# Tuning a minibinder against a bacterial FHA domain

The target was a bacterial FHA domain-containing protein, possibly represented here by just one domain. Its binding site consisted of beta strands and their connecting loops, offering both nonpolar side chains and exposed backbone.

Target sequence: MSTAAVMSSGFPGPDRRRHRVYVTRNTEYHFRDGFCVAVRDRRTGDFLRGHLALRRRIHGGLKFYLNGAIVPNPGDPQPGEALYFAYEGRDLVTSPLERVDRPEKVLVESYPPLS

Starting binder, 65 residues forming three helices and a short terminal strand: MSKYEYYFRIYAAHLKYWRLNGYYDSSEDEETKKYYKKYYDYLIKNGKYSEKEVEEKAKKIEFIN

Predicted complex (target, then binder):
Amino acid sequence: MSTAAVMSSGFPGPDRRRHRVYVTRNTEYHFRDGFCVAVRDRRTGDFLRGHLALRRRIHGGLKFYLNGAIVPNPGDPQPGEALYFAYEGRDLVTSPLERVDRPEKVLVESYPPLS
Amino acid sequence: MSKYEYYFRIYAAHLKYWRLNGYYDSSEDEETKKYYKKYYDYLIKNGKYSEKEVEEKAKKIEFIN
Repeated sequence: MSTAAVMSSGFPGPDRRRHRVYVTRNTEYHFRDGFCVAVRDRRTGDFLRGHLALRRRIHGGLKFYLNGAIVPNPGDPQPGEALYFAYEGRDLVTSPLERVDRPEKVLVESYPPLS
Repeated sequence: MSKYEYYFRIYAAHLKYWRLNGYYDSSEDEETKKYYKKYYDYLIKNGKYSEKEVEEKAKKIEFIN
């Protein structure tokens, strides 16, 4: 069952809540407007160039159970769910999400350029 | 993406996850049996995707950190 969508709707304030950080065991996936714009290694603090998730959108979360079941959440991924990236030719499934953060503006300004 | 394509991909992920964990047999878990059968019924029995297509998709799913 997907998380009910929170209608922050089409009219958020300027740049508010445009950025999120999805934190997994080893990796931070930094998002703007639903697309991954930066990936950072949690151990080193370094932004990773060429990571497969860059420029991708997430297509929900996946909850893994010890019995082998996978239950999809097509909405915004929640702690305990893996991020699911679906794109042509290849899908990516992360380790389970530990938390979702709102990054400080200073951090966002430090993101390496995508192009 | 369509609802069929979404569940096709999830089913392929399910298959790969089981294979990576050594052919886990979930016959003892009623919830897993119901959920796995649901994907199968939705996708394969409706003729939307073949088992071969699921196997090929599973090869293109990467589990990352």

All structures and effects on binding were computed, and none has been tested experimentally. Each trial mutated the parent sequence, meaning the best design up to that point.

Trial 1. Under Y7F, I10H, Y35Q and K60E, predicted binding was severely impaired. Binder I10 had rested against target P72 and Y84, and binder Y35 against target V71 and P72. A polar histidine may have suited that nonpolar patch poorly, but the variant could not be placed reliably, leaving its contacts unknown.

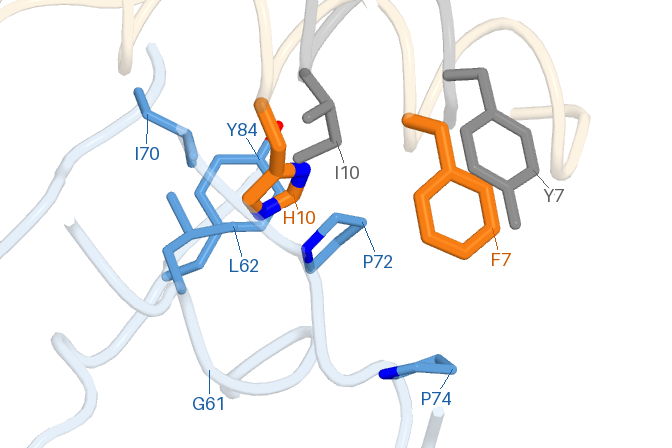
I10H and Y7F are overlaid on the parent's pose near target L62, P72 and Y84, with old side chains gray, new ones orange and target residues blue. These views use one predicted model apiece and draw its polar contacts as dashes; some don't hold up in repeat predictions, and the text doesn't count them.

Trial 2. Carrying R9M, Y35H, Y39W and F63Q, the binder was expected to attach far less firmly. Binder R9 had formed a salt bridge with target D91, while binder F63 lay against target F64 and V93. No dependable complex emerged, though losing either the charge or the aromatic ring could have been costly.

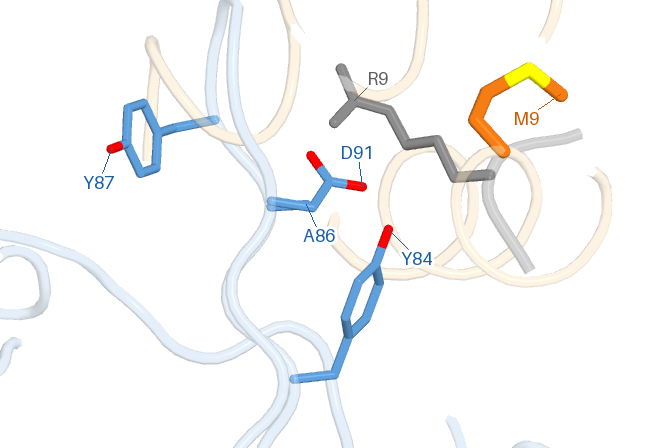
R9M is overlaid on the parent's pose beside target A86, Y87 and D91.

Trial 3. The model estimated that A13V, H14F, W18H and Y35N boosted binding, and this variant became the parent sequence. In the first helix, V13 reached target V93, F14 leaned on target I70 without the histidine's hydrogen bonds, and H18 preserved the bond to the target G68 backbone. Binder N35 gave up the tyrosine's packing. A better nonpolar fit may have outweighed the lost bonds, which also included those to target N67.

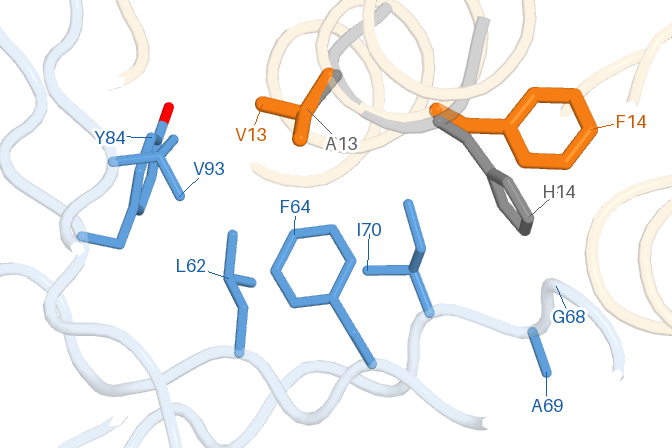
H14F and A13V are shown with target F64, I70 and V93.

Trial 4. Given R9K, I10L, I61V and E62H, the binder was predicted to bind worse. K9 kept the arginine's interactions, but L10 retained target P72 while losing target L62 and Y84. In the binder's strand, H62 maintained backbone pairing without the salt bridge to target R90. The change at position 10 suggested that shape mattered even between similarly hydrophobic side chains.

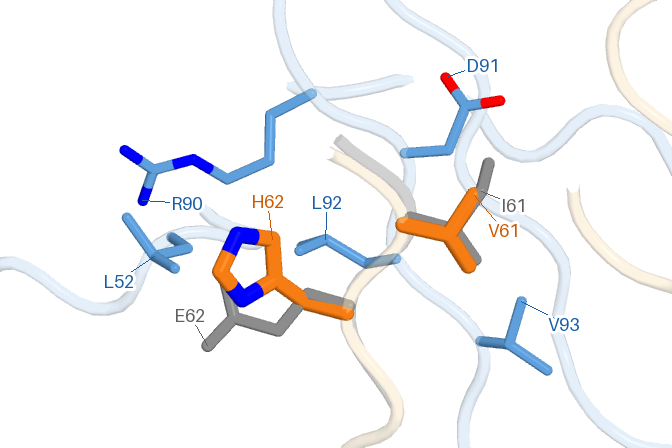
E62H and I61V are shown with target R90, D91, L92 and V93.

Trial 5. Against the parent sequence, V13F, F14L, Y23W and N35Y lost heavily on predicted binding. Binder V13, F14 and Y23 had touched target V93, I70 and G68, respectively. Phenylalanine at position 13 might have crowded the interface, but the modelled arrangement was too uncertain to show this.

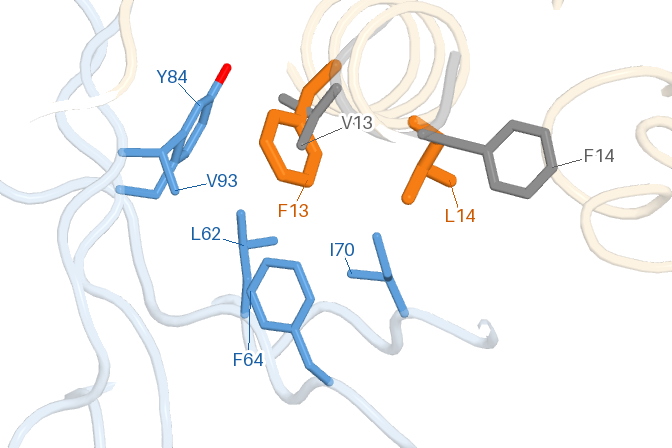
V13F and F14L appear near target F64, I70 and V93.

Trial 6. With M1N, I10W, K60S and E62I, binding was expected to be compromised. W10 gained a hydrogen bond to the target I70 backbone but lost target Y84, and binder N1 let go of target H59. S60 lost the backbone bond to target D91, while I62 traded the salt bridge with target R90 for packing. The new contacts apparently did not repay these losses.

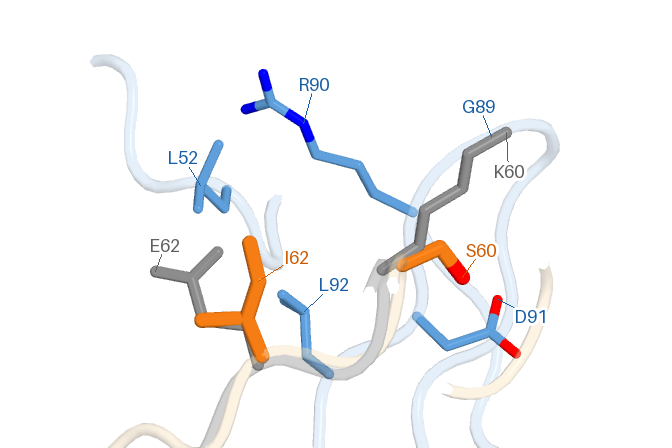
E62I and K60S appear beside target G89, R90, D91 and L92.

Trial 7. Modelled binding under V13L, H18Q, S26D and Y36R was impaired. The longer L13 additionally reached target L62 and I70, yet binder F14 lost its hold on target I70 and Q18 left target G68. Binder positions 26 and 36 stayed off the interface. Leucine may have gained contact at its neighbour's expense.

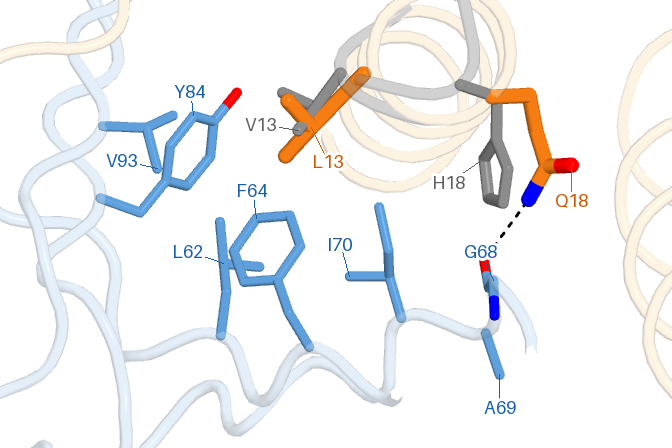
V13L and H18Q are drawn with target L62, G68, I70 and V93.

Trial 8. Carrying Y24P, T32V and N65Q, the binder was predicted to attach more firmly, and these mutations were carried forward. V32, in the second helix, settled against target N67 and G68, which threonine had only grazed, and binder N35 gained a bond to the target I70 backbone. Terminal Q65 kept its backbone bond to target T27 but released target N26 and S95. P24 made no lasting contact, so better seating of the second helix was one plausible explanation.

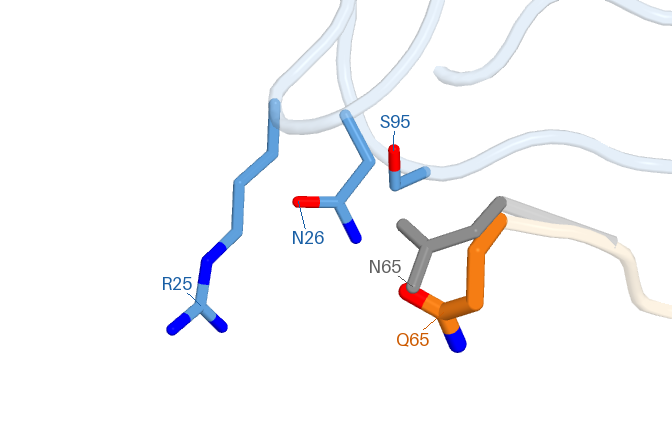
N65Q is drawn with target R25, N26 and S95.

Trial 9. The model estimated that Y36R, K60E, I61V and E62L strengthened binding, making this the next parent sequence. Binder L62 exchanged the salt bridge for packing against target R90 and L92; arginine's long aliphatic stem can serve as a nonpolar surface. E60 kept the backbone bond to target D91, V61 only brushed that residue, and R36 remained clear of the target. Elsewhere, binder Y17 gained a bond to the target Y65 backbone, and binder Y23 met target L66.

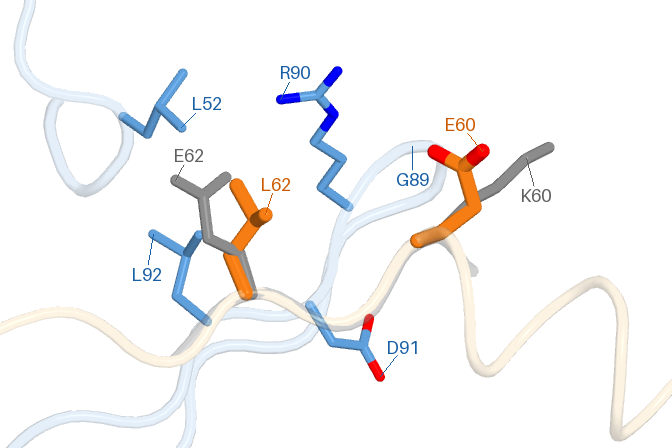
E62L and K60E are shown beside target R90, D91 and L92.

Trial 10. Given H18Y, E60K, L62E and Q65N, the binder was expected to bind much worse. Y18 still bonded to target G68, K60 touched target G89, E62 restored the salt bridge with target R90, and N65 added bonds to target T24, Y29 and S95. These contacts did not explain the drop. Losses elsewhere may have mattered more: binder V13 left target F64, Y17 lost its bond to target Y65, and Y23 stopped packing against target L66.

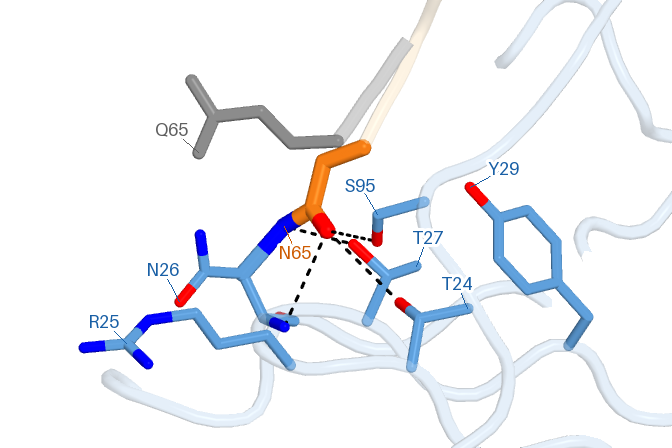
Q65N is shown among target T24, N26, T27, Y29 and S95.

Trial 11. Against the parent sequence, Y23V, D29S, Y39F and Y42F lost on computed binding. Binder Y23 had covered target L66, N67 and G68, which the shorter valine no longer reached. S29 bonded to the target N67 backbone, F39 lacked the hydroxyl that had bonded to target I70, and position 42 stayed out of contact. Uncovering the target's turn was a likely cost.

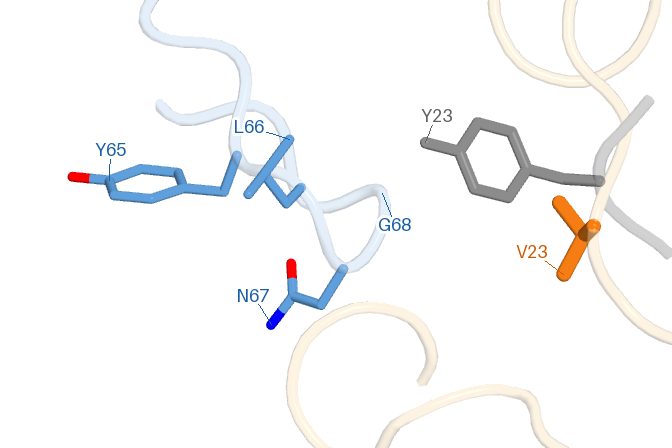
Y23V appears beside target Y65, L66, N67 and G68.

Trial 12. With L15I, D29S and Y39F, binding was predicted to suffer. I15 lay off the interface, S29 scarcely reached target N67, and F39 again lost the bond to target I70. Binder K16 also came near the like-charged target R90, and binder Y17 lost its bond to target Y65. Repulsion or a looser grip on the turn could have contributed.

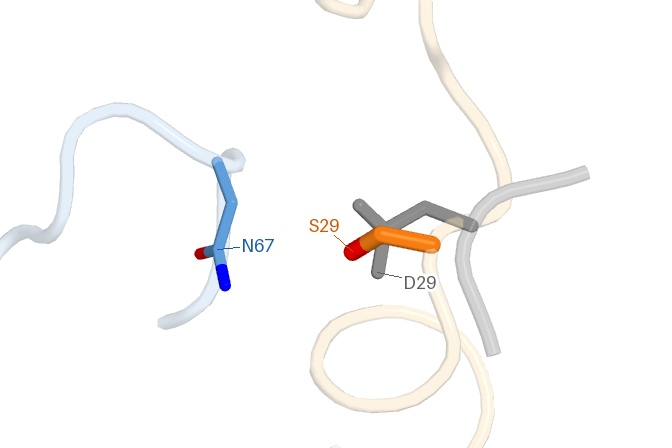
D29S appears next to target N67.

Trial 13. Under Y17R, V61Y and Q65S, computed binding was greatly impaired. Binder Y17 had nestled against target F64, G68 and I70, and Q65 had bonded to target T27. The variant found no trustworthy placement, but a charged arginine seemed a poor substitute for a ring on that nonpolar surface.

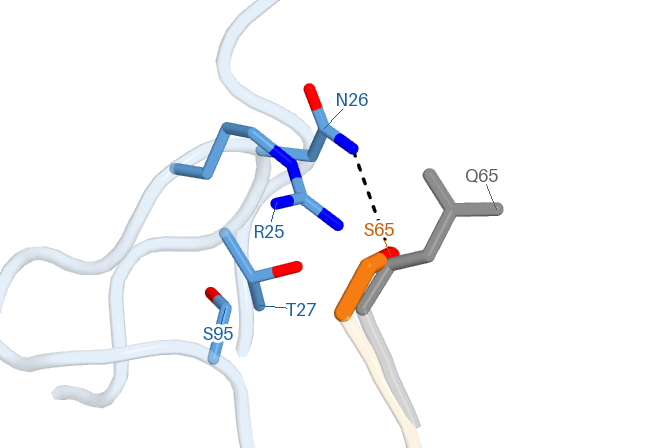
Q65S is drawn near target N26, T27 and S95.

Trial 14. Carrying R9V, Y17I and D29I, the binder was expected to hold far less firmly. The mutations removed the charge paired with target D91, the ring against target F64 and the aspartate beside target N67. The new contacts could not be established, but hydrophobicity alone apparently could not replace this chemistry.

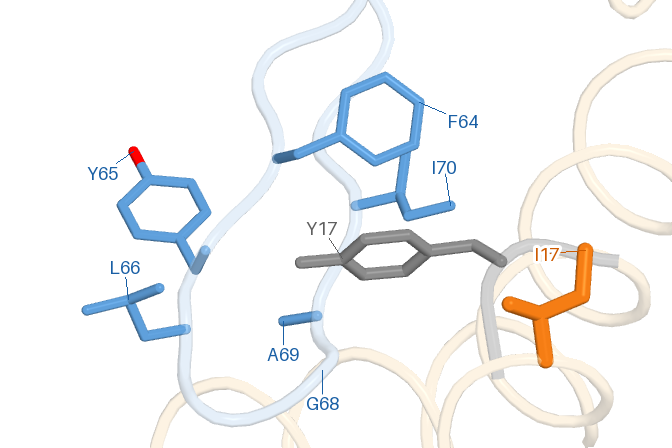
Y17I is overlaid on the parent's pose near target F64, Y65, G68 and I70.

Trial 15. The model estimated that L15I, K38M and Y39F boosted binding, and the variant became the parent sequence. None of the new side chains steadily touched the target, and F39 forfeited the bond to target I70, although binder Y6 regained target Y84. Direct contacts therefore explained little. Trial 12 had shared L15I and Y39F, so the difference lay in adding M38, keeping D29, or both.

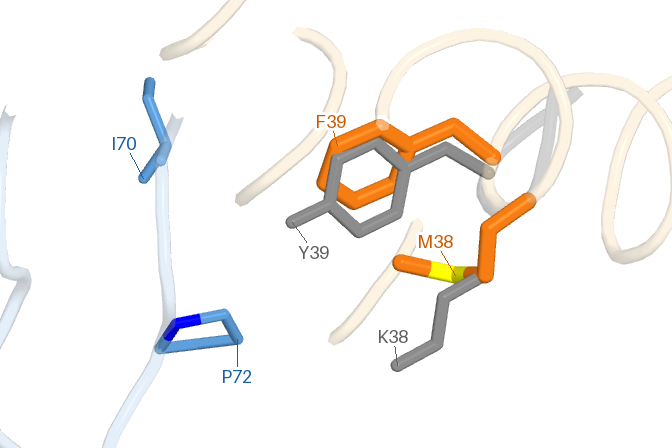
Y39F and K38M are shown with target I70 and P72.

Trial 16. Given V13Q, Y17Q, V61Y and Q65V, the binder was predicted to bind far worse. Q13 lost the valine's snug contact with target F64 and V93, Q17 lost the bond to target Y65, and V65 lost that to target T27. Y61 found no steady partner. The whole binder shifted and its backbone pairing with target D91 broke, suggesting that helix packing and strand alignment depended on each other.

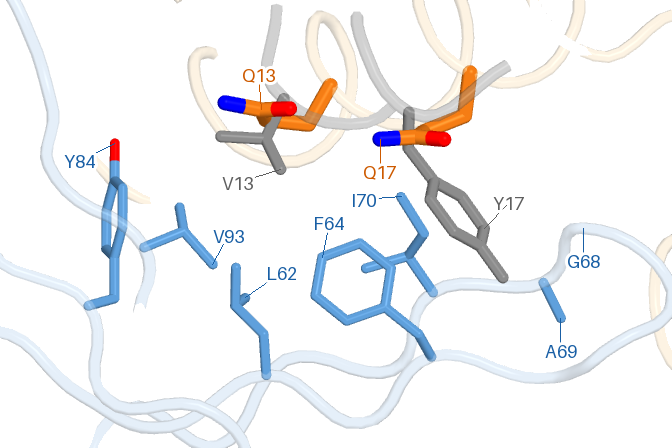
Y17Q and V13Q are drawn with target F64, G68, I70 and V93.

Trial 17. Against the parent sequence, H18Q, E31L, N35E and L62E roughly tied on predicted binding and were not kept. Q18 held the bond to target G68, L31 met target A69, and E35 preserved the bond to target I70. Binder E62 regained the salt bridge with target R90 but released target L92, while binder I10 lost target L62. Gains and losses may have cancelled.

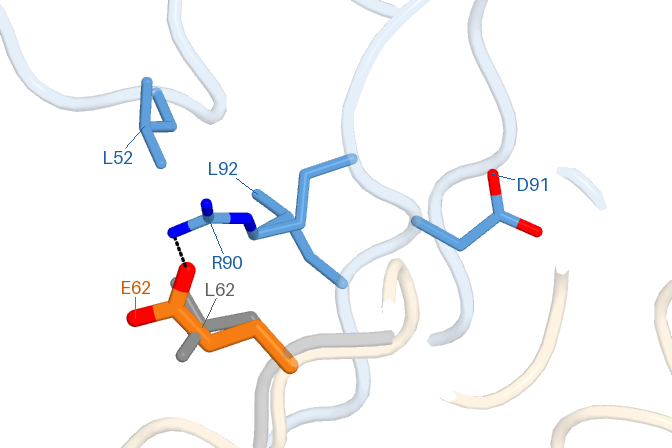
L62E is shown beside target R90, D91 and L92.

The best design came from trial 15 and also carried the mutations of trials 3, 8 and 9. It was predicted to bind far better than the starting binder, with a confidently modelled interface.

Final sequence: MSKYEYYFRIYAVFIKYHRLNGYPDSSEDEEVKKNRKMFYDYLIKNGKYSEKEVEEKAKEVLFIQ

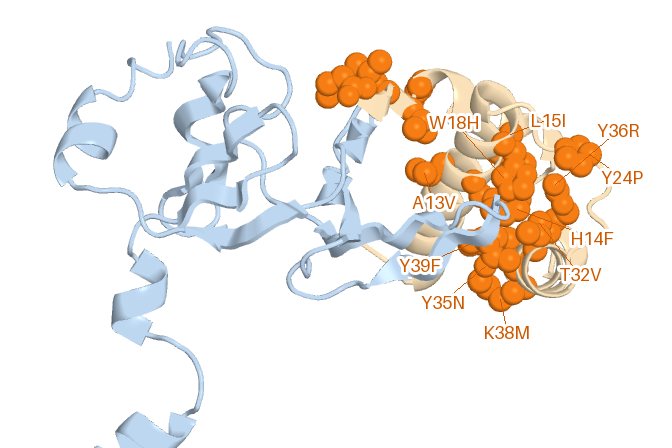
The final complex shows the target in pale blue and the binder in pale orange, with side chains that differ from the start as orange spheres.

Because mutations came in groups, the preferences at single positions remained inferences. The predictions favored a first helix fitted to target L62, F64, I70, P72, Y84 and V93, using isoleucine at binder position 10, a compact valine at 13 and aromatic rings at 6, 14 and 17. They also favored a positive charge at binder position 9, facing target D91.

Around the target's turn from Y65 to A69, the favored binder offered hydrogen bonds from Y17, H18, Y23 and D29, plus a small nonpolar side chain at 32. Binder positions 60, 62 and 64 paired through their backbone with target D91, V93 and S95, supported by the binder's hydrophobic F63 and I64. Leucine suited binder position 62, though glutamate was tolerated in one combination, and glutamine was preferred at 65.

The predictions disfavored combinations that replaced binder I10, Y17, Y23 or D29, enlarged V13, or removed the charge at position 9. Extra hydrogen bonds at the binder's terminus did not by themselves signal stronger predicted binding.